Nanobody designs against a uroporphyrin-III C-methyltransferase

An aspartate in a surface loop, with an arginine nearby, marks this site on uroporphyrin-III C-methyltransferase from Alphaproteobacteria. The binder is a nanobody, and both chains are numbered sequentially, without an antibody numbering scheme. Every structure and outcome here comes from a prediction model, and no binding was measured.

Target sequence: MHSPISIGRVYEPSSPDDGLRVLVDRLWPRGLSKNEAAVDLWPKDITPSSELRKLYHSGSMSWDDFYKAYQRELNAADDALQAFEQTVSGRCLRLLTAAKNLERNHAVVLREVLLRRARG

Starting binder: QVQLVESGGGLVQAGGSLRLSCVVSGSVSSLNVVGWYRQAPGKQRELVAAILTYDRLNYVDSVKGRFTISKDNAKKTVYLQMNSLKPEDTADYFCNLILDPTTLPYVWGQGTQVTVSS

Computed backbone of the complex, before any changes:
Amino acid sequence: MHSPISIGRVYEPSSPDDGLRVLVDRLWPRGLSKNEAAVDLWPKDITPSSELRKLYHSGSMSWDDFYKAYQRELNAADDALQAFEQTVSGRCLRLLTAAKNLERNHAVVLREVLLRRARG
Amino acid sequence: QVQLVESGGGLVQAGGSLRLSCVVSGSVSSLNVVGWYRQAPGKQRELVAAILTYDRLNYVDSVKGRFTISKDNAKKTVYLQMNSLKPEDTADYFCNLILDPTTLPYVWGQGTQVTVSS
């Protein structure tokens, strides 16, 4: 059995059903107070590197290339991922991002990696 | 160094109550994200109850209405009040503290055993 992992925009109001609210952007969302965001964890070392983020947002990199590059960054960050997994073990997670496209963003990639690692 | 010591476990009959305590020692200024987990033999550790940022509460469905998590920042202590105990609640109970949301250091105690007899 897997603990649920959902994805949402950090600007949406929190819900009691969110579980642990995890900000997965490297930068704090503009115009949002800490109280409004209600972020429990901000694991910057498992977010995309600044270099990768800049390449993708500039339009220099396709979604497919970003997807693969971010997966490579996560594979190289095994210690950080293990620490995160132990911290959140047994909890429902809501991954939060300022990204507007909720179907093609780094939180989708992270969710897939976390679910794959939980299976074994 | 931060250490967590659980206490208050024991043997209790079904329908009874126990109060678990988790005392936090070391260089800790406040209790931010704290929780209780449990692990029965041969099973994975599971969340029981947590206090999240801004005192948001999180309980697993099987304990809602029976268990209450609380904290006392002055005493650096986290509590779990367990009422209407069932044999299914039998497990080792562990507290957990997250010291800093950005660095993700987690701290676990050694646990306290709760056994609920029918």

At the start, the binder's CDR2 loop meets that aspartate, target D40. CDR3 lies against target L41, W42, P43 and a helix bearing F84 and T87, while framework residues Y37 and L47 touch target R91. Each change is made in the binder, on the best design so far, and judged against it.

Design 1. T53→N replaces a CDR2 threonine that packs on target D40 and hydrogen-bonds to it through backbone and side chain. From what the model says, this likely diminishes binding. No reliable placement emerges, perhaps because an amide cannot reproduce the hydroxyl's short reach.

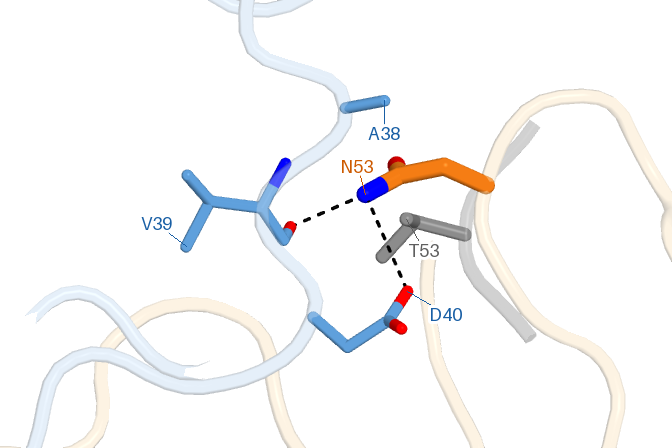
T53→N near target A38, V39 and D40, with the old side chain gray, the new one orange and target residues blue. Here and below, any dashes link polar atoms that lie close in one sampled model; some don't hold up in repeat predictions, and the text doesn't count them.

Design 2. R56→Q removes a CDR2 arginine that forms a salt bridge with target D40, hydrogen-bonds to the A38 backbone, and packs on A38 and the like-charged R21. The flag is a possible loss of predicted affinity. The docking becomes uncertain, plausibly because neutral glutamine cannot keep the salt bridge.

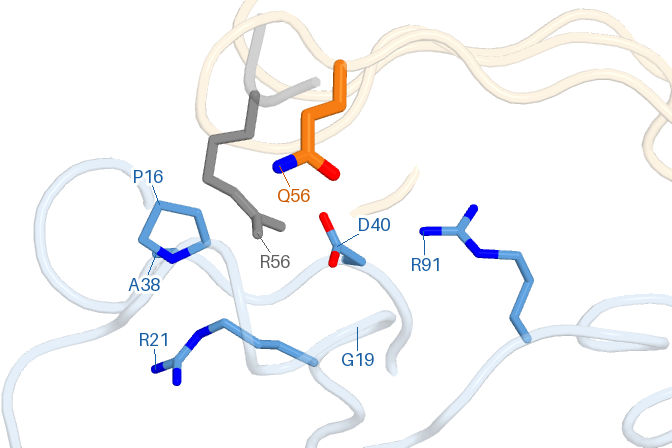
R56→Q near target R21, A38 and D40.

Design 3. R56→N puts a shorter amide in place of the arginine paired with target D40. The model suggests that affinity ends up lower than before. The complex is poorly defined, and asparagine probably lacks both the charge and the reach.

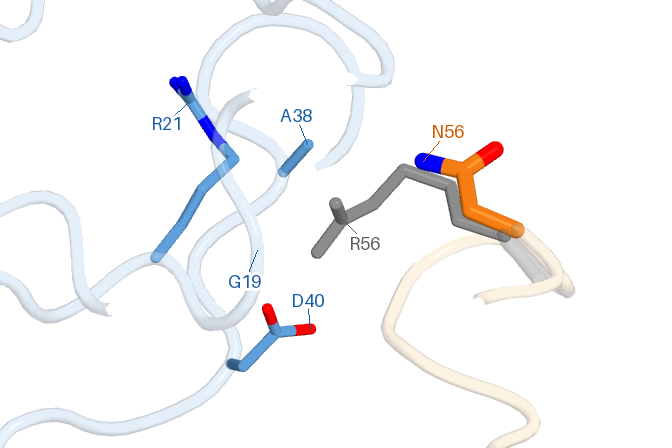
R56→N, overlaid on the earlier pose, near target R21, A38 and D40.

Design 4. P101→V changes a CDR3 proline that packs on target L41 and makes a backbone-to-backbone hydrogen bond with W42. The bottom line is poorer predicted binding. The model cannot settle on an arrangement. Valine is also nonpolar, so the proline ring may matter for holding the backbone in shape.

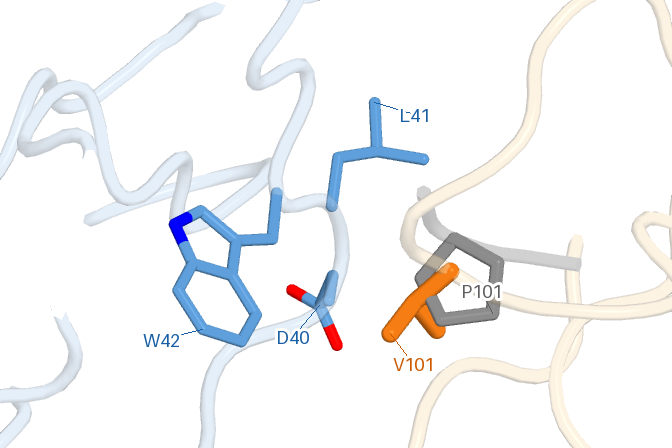
P101→V near target L41 and W42.

Design 5. I98→T alters a CDR3 isoleucine resting on target L41 and T87. According to the model, binding likely weakens. The binder's position is left in doubt; a smaller, polar side chain presumably covers the target leucine less well.

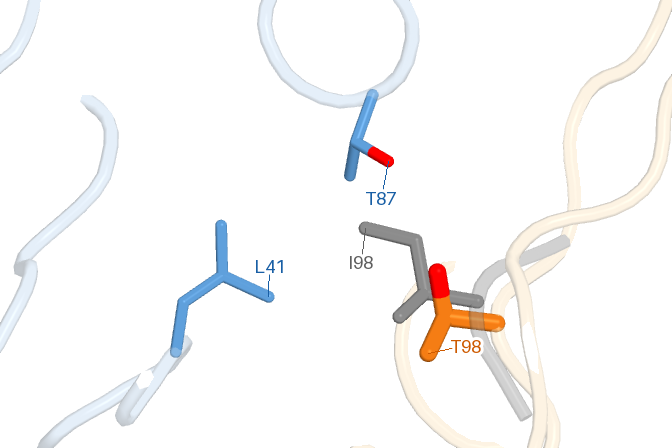
I98→T, overlaid on the earlier pose, near target L41 and T87.

Design 6. R56→W trades the arginine contacting target R21, A38 and D40 for a large aromatic. The model flags a possible affinity loss and gives no trustworthy complex. Tryptophan could stack on target R21, but that apparently does not replace the salt bridge.

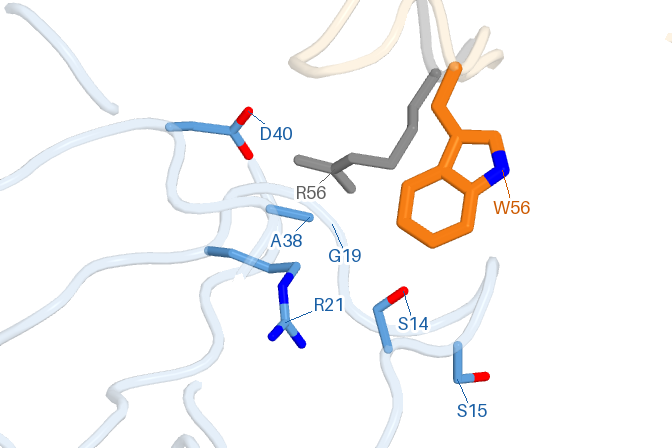
R56→W, overlaid on the earlier pose, near target R21, A38 and D40.

Design 7. L52→R changes a CDR2 leucine that only grazes target G19, L20, D40 and R91. The prediction leaves affinity lower than before. The interface is unresolved. Although target D40 offers an opposite charge, a long cation may be crowded here or repelled by target R91.

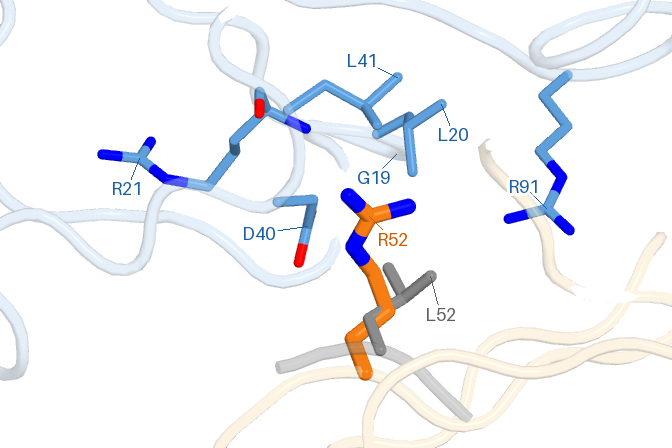
L52→R, overlaid on the earlier pose, near target L20, D40 and R91.

Design 8. P101→K puts lysine in place of the proline against target L41 and W42. The net result is poorer modelled binding, with no dependable docking. As with valine, losing the ring may loosen the loop, and a charge is an unlikely partner for the target leucine.

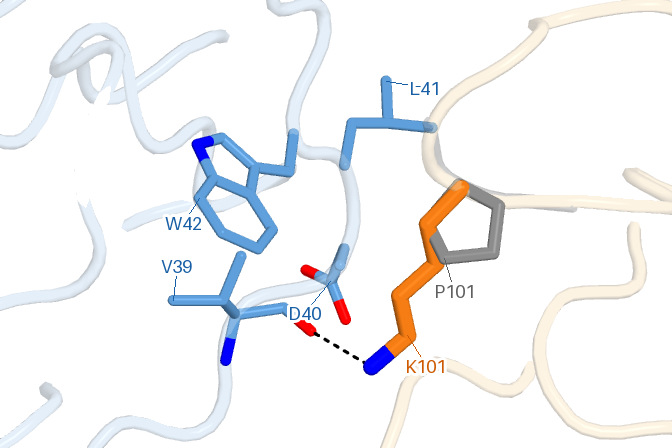
P101→K near target L41 and W42.

Design 9. R56→K keeps the positive charge that pairs with target D40. From what the model says, it likely reduces binding. The placement is unreliable, suggesting that charge alone is insufficient: arginine's broad guanidinium group can engage target D40 and the A38 backbone together.

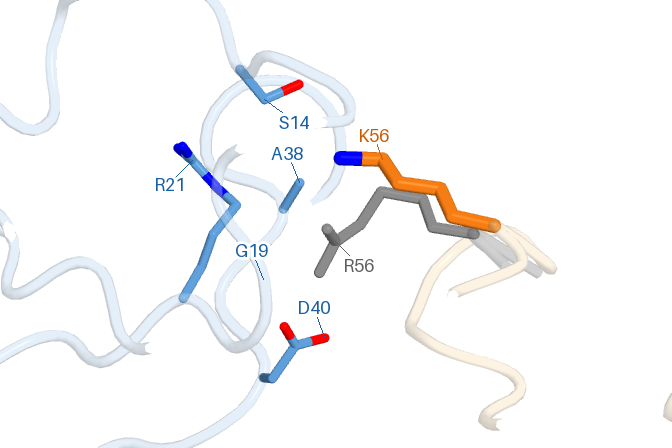
R56→K, overlaid on the earlier pose, near target R21, A38 and D40.

Design 10. R56→F swaps the same arginine, beside target R21 and D40, for a nonpolar ring. A possible drop in predicted affinity is flagged. No clear binding mode appears, consistent with a side chain that offers neither charge nor hydrogen bonds.

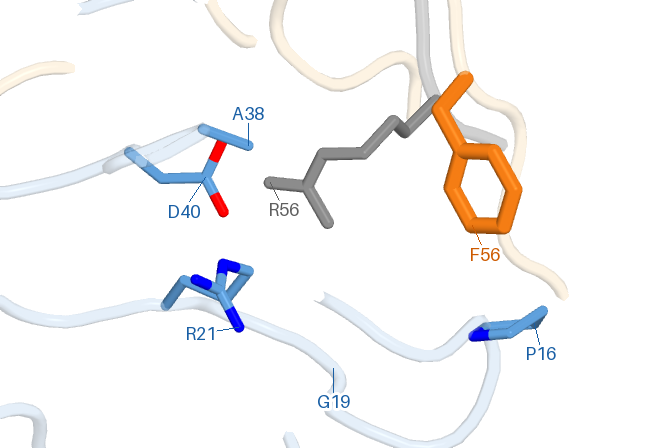
R56→F, overlaid on the earlier pose, near target R21, A38 and D40.

Design 11. T102→V replaces the hydroxyl of a CDR3 threonine, which packs on target W42, with a methyl. The model suggests that affinity is higher than before. V102 packs on target W42 and K44, although binder Y37 loses a hydrogen bond to the target S89 backbone and binder P101 loses its packing on target L41. A nonpolar group probably suits the tryptophan ring and lysine's hydrocarbon stem. The change is carried forward.

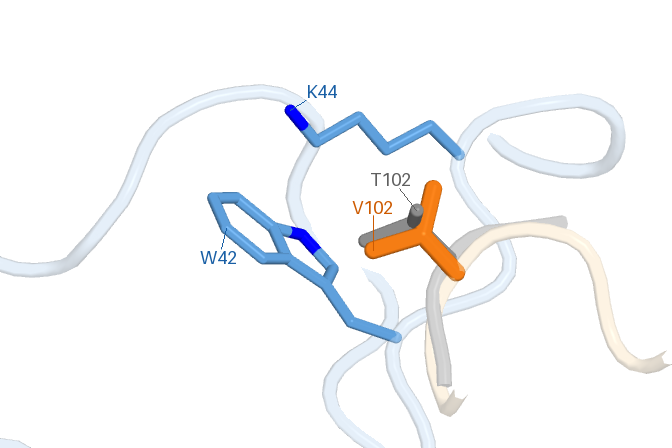
T102→V near target W42 and K44.

Design 12. T53→S keeps the hydroxyl of the threonine bonded to target D40 but drops its methyl. The bottom line is much poorer predicted binding. The model loses a definite placement, so the methyl may be needed to pack and to orient the hydroxyl.

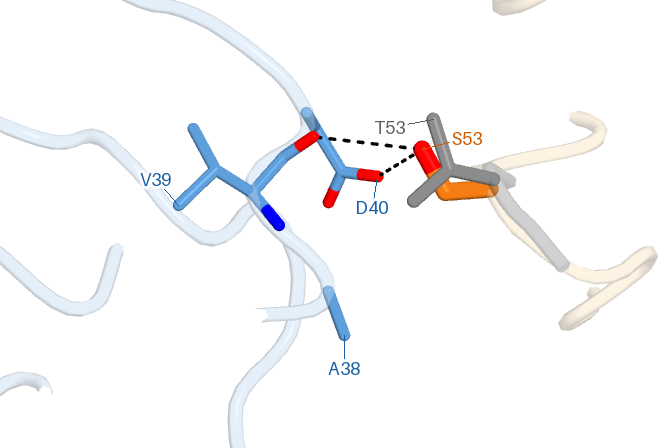
T53→S near target A38, V39 and D40.

Design 13. T53→Y gives that threonine's place against target D40 to a large phenol. By the model's account, binding likely falls sharply. No credible complex forms, and the ring is probably too bulky so close to the target loop.

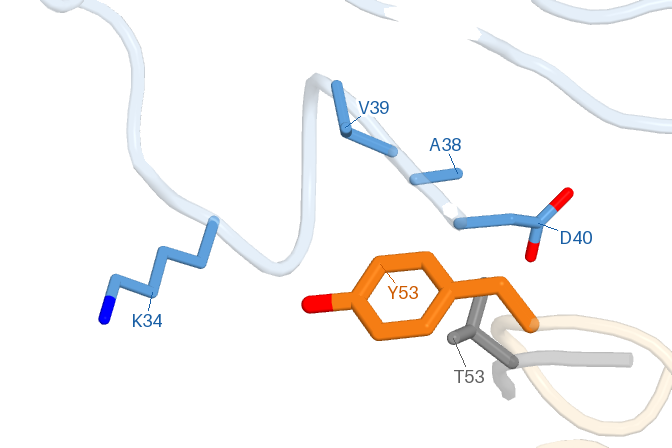
T53→Y, overlaid on the earlier pose, near target A38, V39 and D40.

Design 14. Y54→A trims a CDR2 tyrosine that packs on target K34, N35 and A38 and hydrogen-bonds to the N35 backbone. The model flags a possible affinity gain. A54 just brushes target N35, and the binder shifts. Its Y37 now packs on target T87 and bonds to that backbone, and its R45 backbone bonds to target S89. Binder T53 loses packing on target D40, while binder P101 and V102 lose their contacts with target W42. Removing the ring may let the binder reseat, though these mixed contacts do not clearly explain the gain. A54 joins V102 in the best design so far.

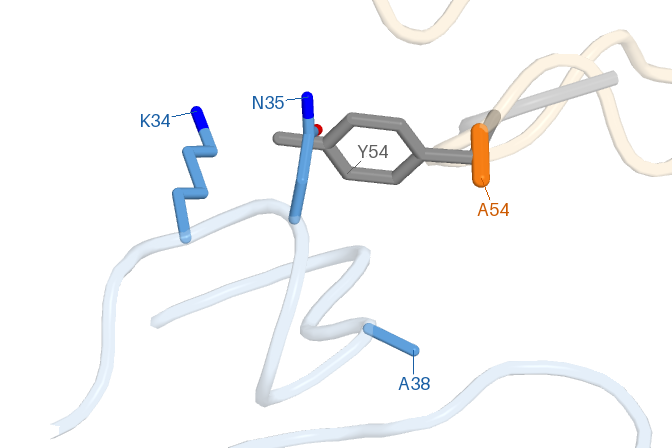
Y54→A near target K34, N35 and A38.

Design 15. A54→R lengthens the alanine that skims target N35. The model puts affinity lower than before. R54 hydrogen-bonds to the backbone of target N35 and E36 and packs on A38, and the binder moves again. Its T53 gains contacts with target A38 and D40, but its L47 loses a backbone bond with target S89 and its V102 leaves target D45. The shift may cost more than the new bonds return.

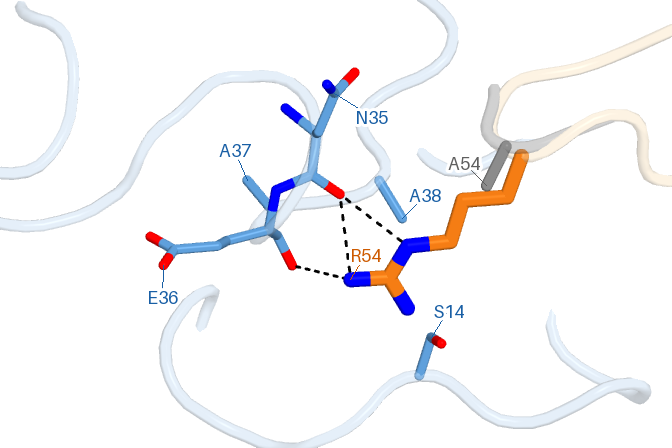
A54→R near target N35, E36 and A38.

Design 16. R56→Y replaces the arginine that still bonds to target D40 and the A38 backbone. The outcome is far poorer predicted binding, with the docking undetermined. Like the other substitutes, tyrosine presumably cannot supply the guanidinium's combination of charge and hydrogen bonds.

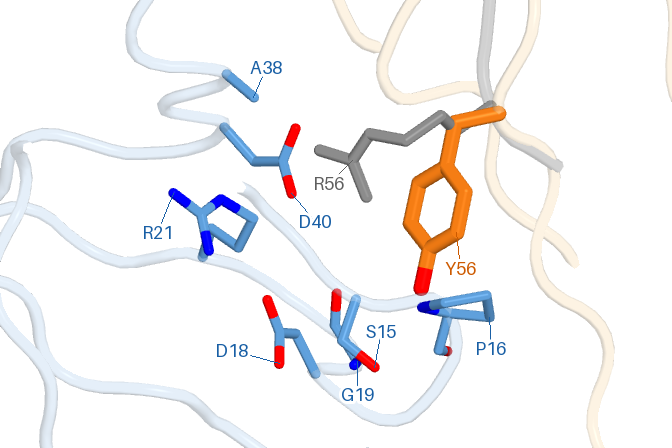
R56→Y, overlaid on the earlier pose, near target R21, A38 and D40.

Design 17. L52→D puts an acid in place of the leucine, which now packs on target L20 and D40. From what the model says, this likely diminishes binding greatly. The arrangement is uncertain. Repulsion from target D40 is plausible, and since arginine also fared worse, the position may prefer a nonpolar residue.

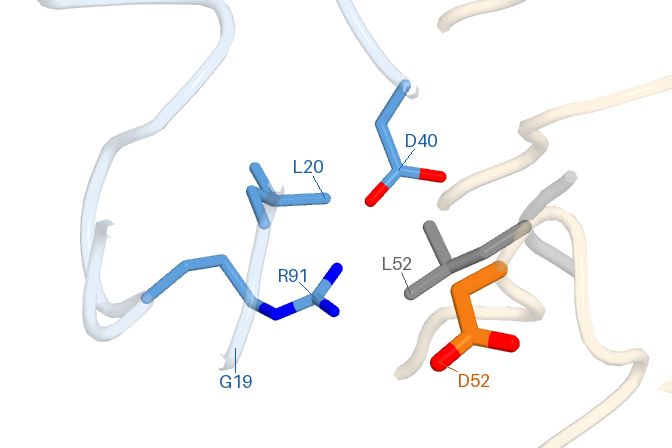
L52→D near target L20, D40 and R91.

Design 18. P105→I changes a CDR3 proline with no consistent target contact. The flag is a possible large gain in predicted affinity. I105 makes no lasting contact either, but the binder repositions. Its Y37 bonds to target R91 and leaves T87, its R45 loses the bond to target S89, and its T53 packs on target D40 and bonds to the A38 backbone. The effect looks indirect, perhaps through a change in the shape of CDR3. I105 is carried forward.

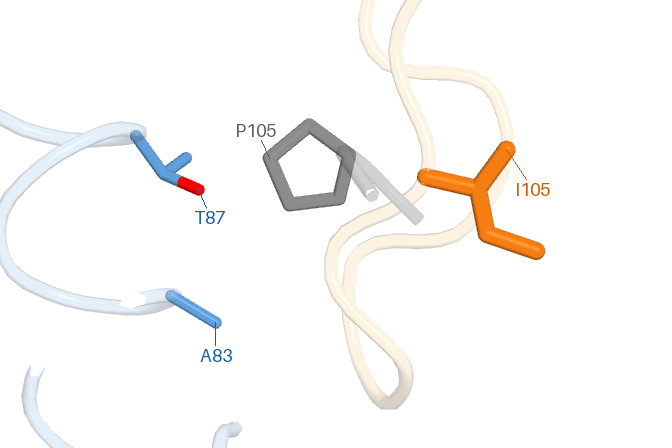
P105→I near target A83 and T87.

Design 19. A54→R is repeated with I105 present, where the alanine lightly touches target N35 and A38. The model suggests that affinity stays about where it was. R54 packs on both, while binder T53 loses a bond to the target V39 backbone and binder R56 loses packing on target A38. Gains and losses may cancel, and A54 stays.

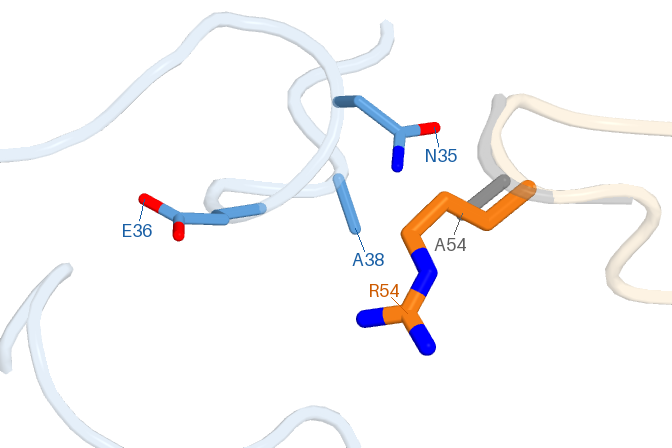
A54→R near target N35, E36 and A38.

The best design overall is design 18, carrying Y54→A/T102→V/P105→I. It is predicted to bind far better than the start, with a confidently modelled interface.

Final binder: QVQLVESGGGLVQAGGSLRLSCVVSGSVSSLNVVGWYRQAPGKQRELVAAILTADRLNYVDSVKGRFTISKDNAKKTVYLQMNSLKPEDTADYFCNLILDPVTLIYVWGQGTQVTVSS

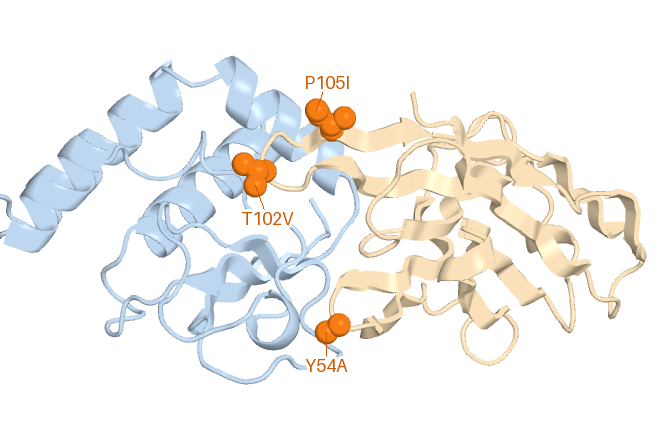
The whole final complex, with the target pale blue, the binder pale orange and side chains that differ from the start as orange spheres.

The predictions favor a binder anchored around target D40. That means threonine at 53 to hydrogen-bond and pack against the loop, arginine at 56 for the salt bridge and backbone bonds, and nonpolar leucine at 52. Every substitute tried at these positions, even serine for threonine and lysine for arginine, is predicted to bind less well. At 54, alanine is enough, and larger side chains bring no predicted benefit despite their extra contacts.

In CDR3, the predictions favor proline at 101 against target L41 and W42, nonpolar valine at 102 against target W42 and K44, and isoleucine over proline at 105. Isoleucine also beats threonine at 98, though it is not among the final contacts. Binder Y37, L47 and N58 meet target R91, binder L104 covers target P43 and F84, and binder V33 and Y106 rest on target D40 and T87 respectively, but none of these was varied. The changes to avoid are a charge at 52, a different size at 53, and loss of R56 or P101.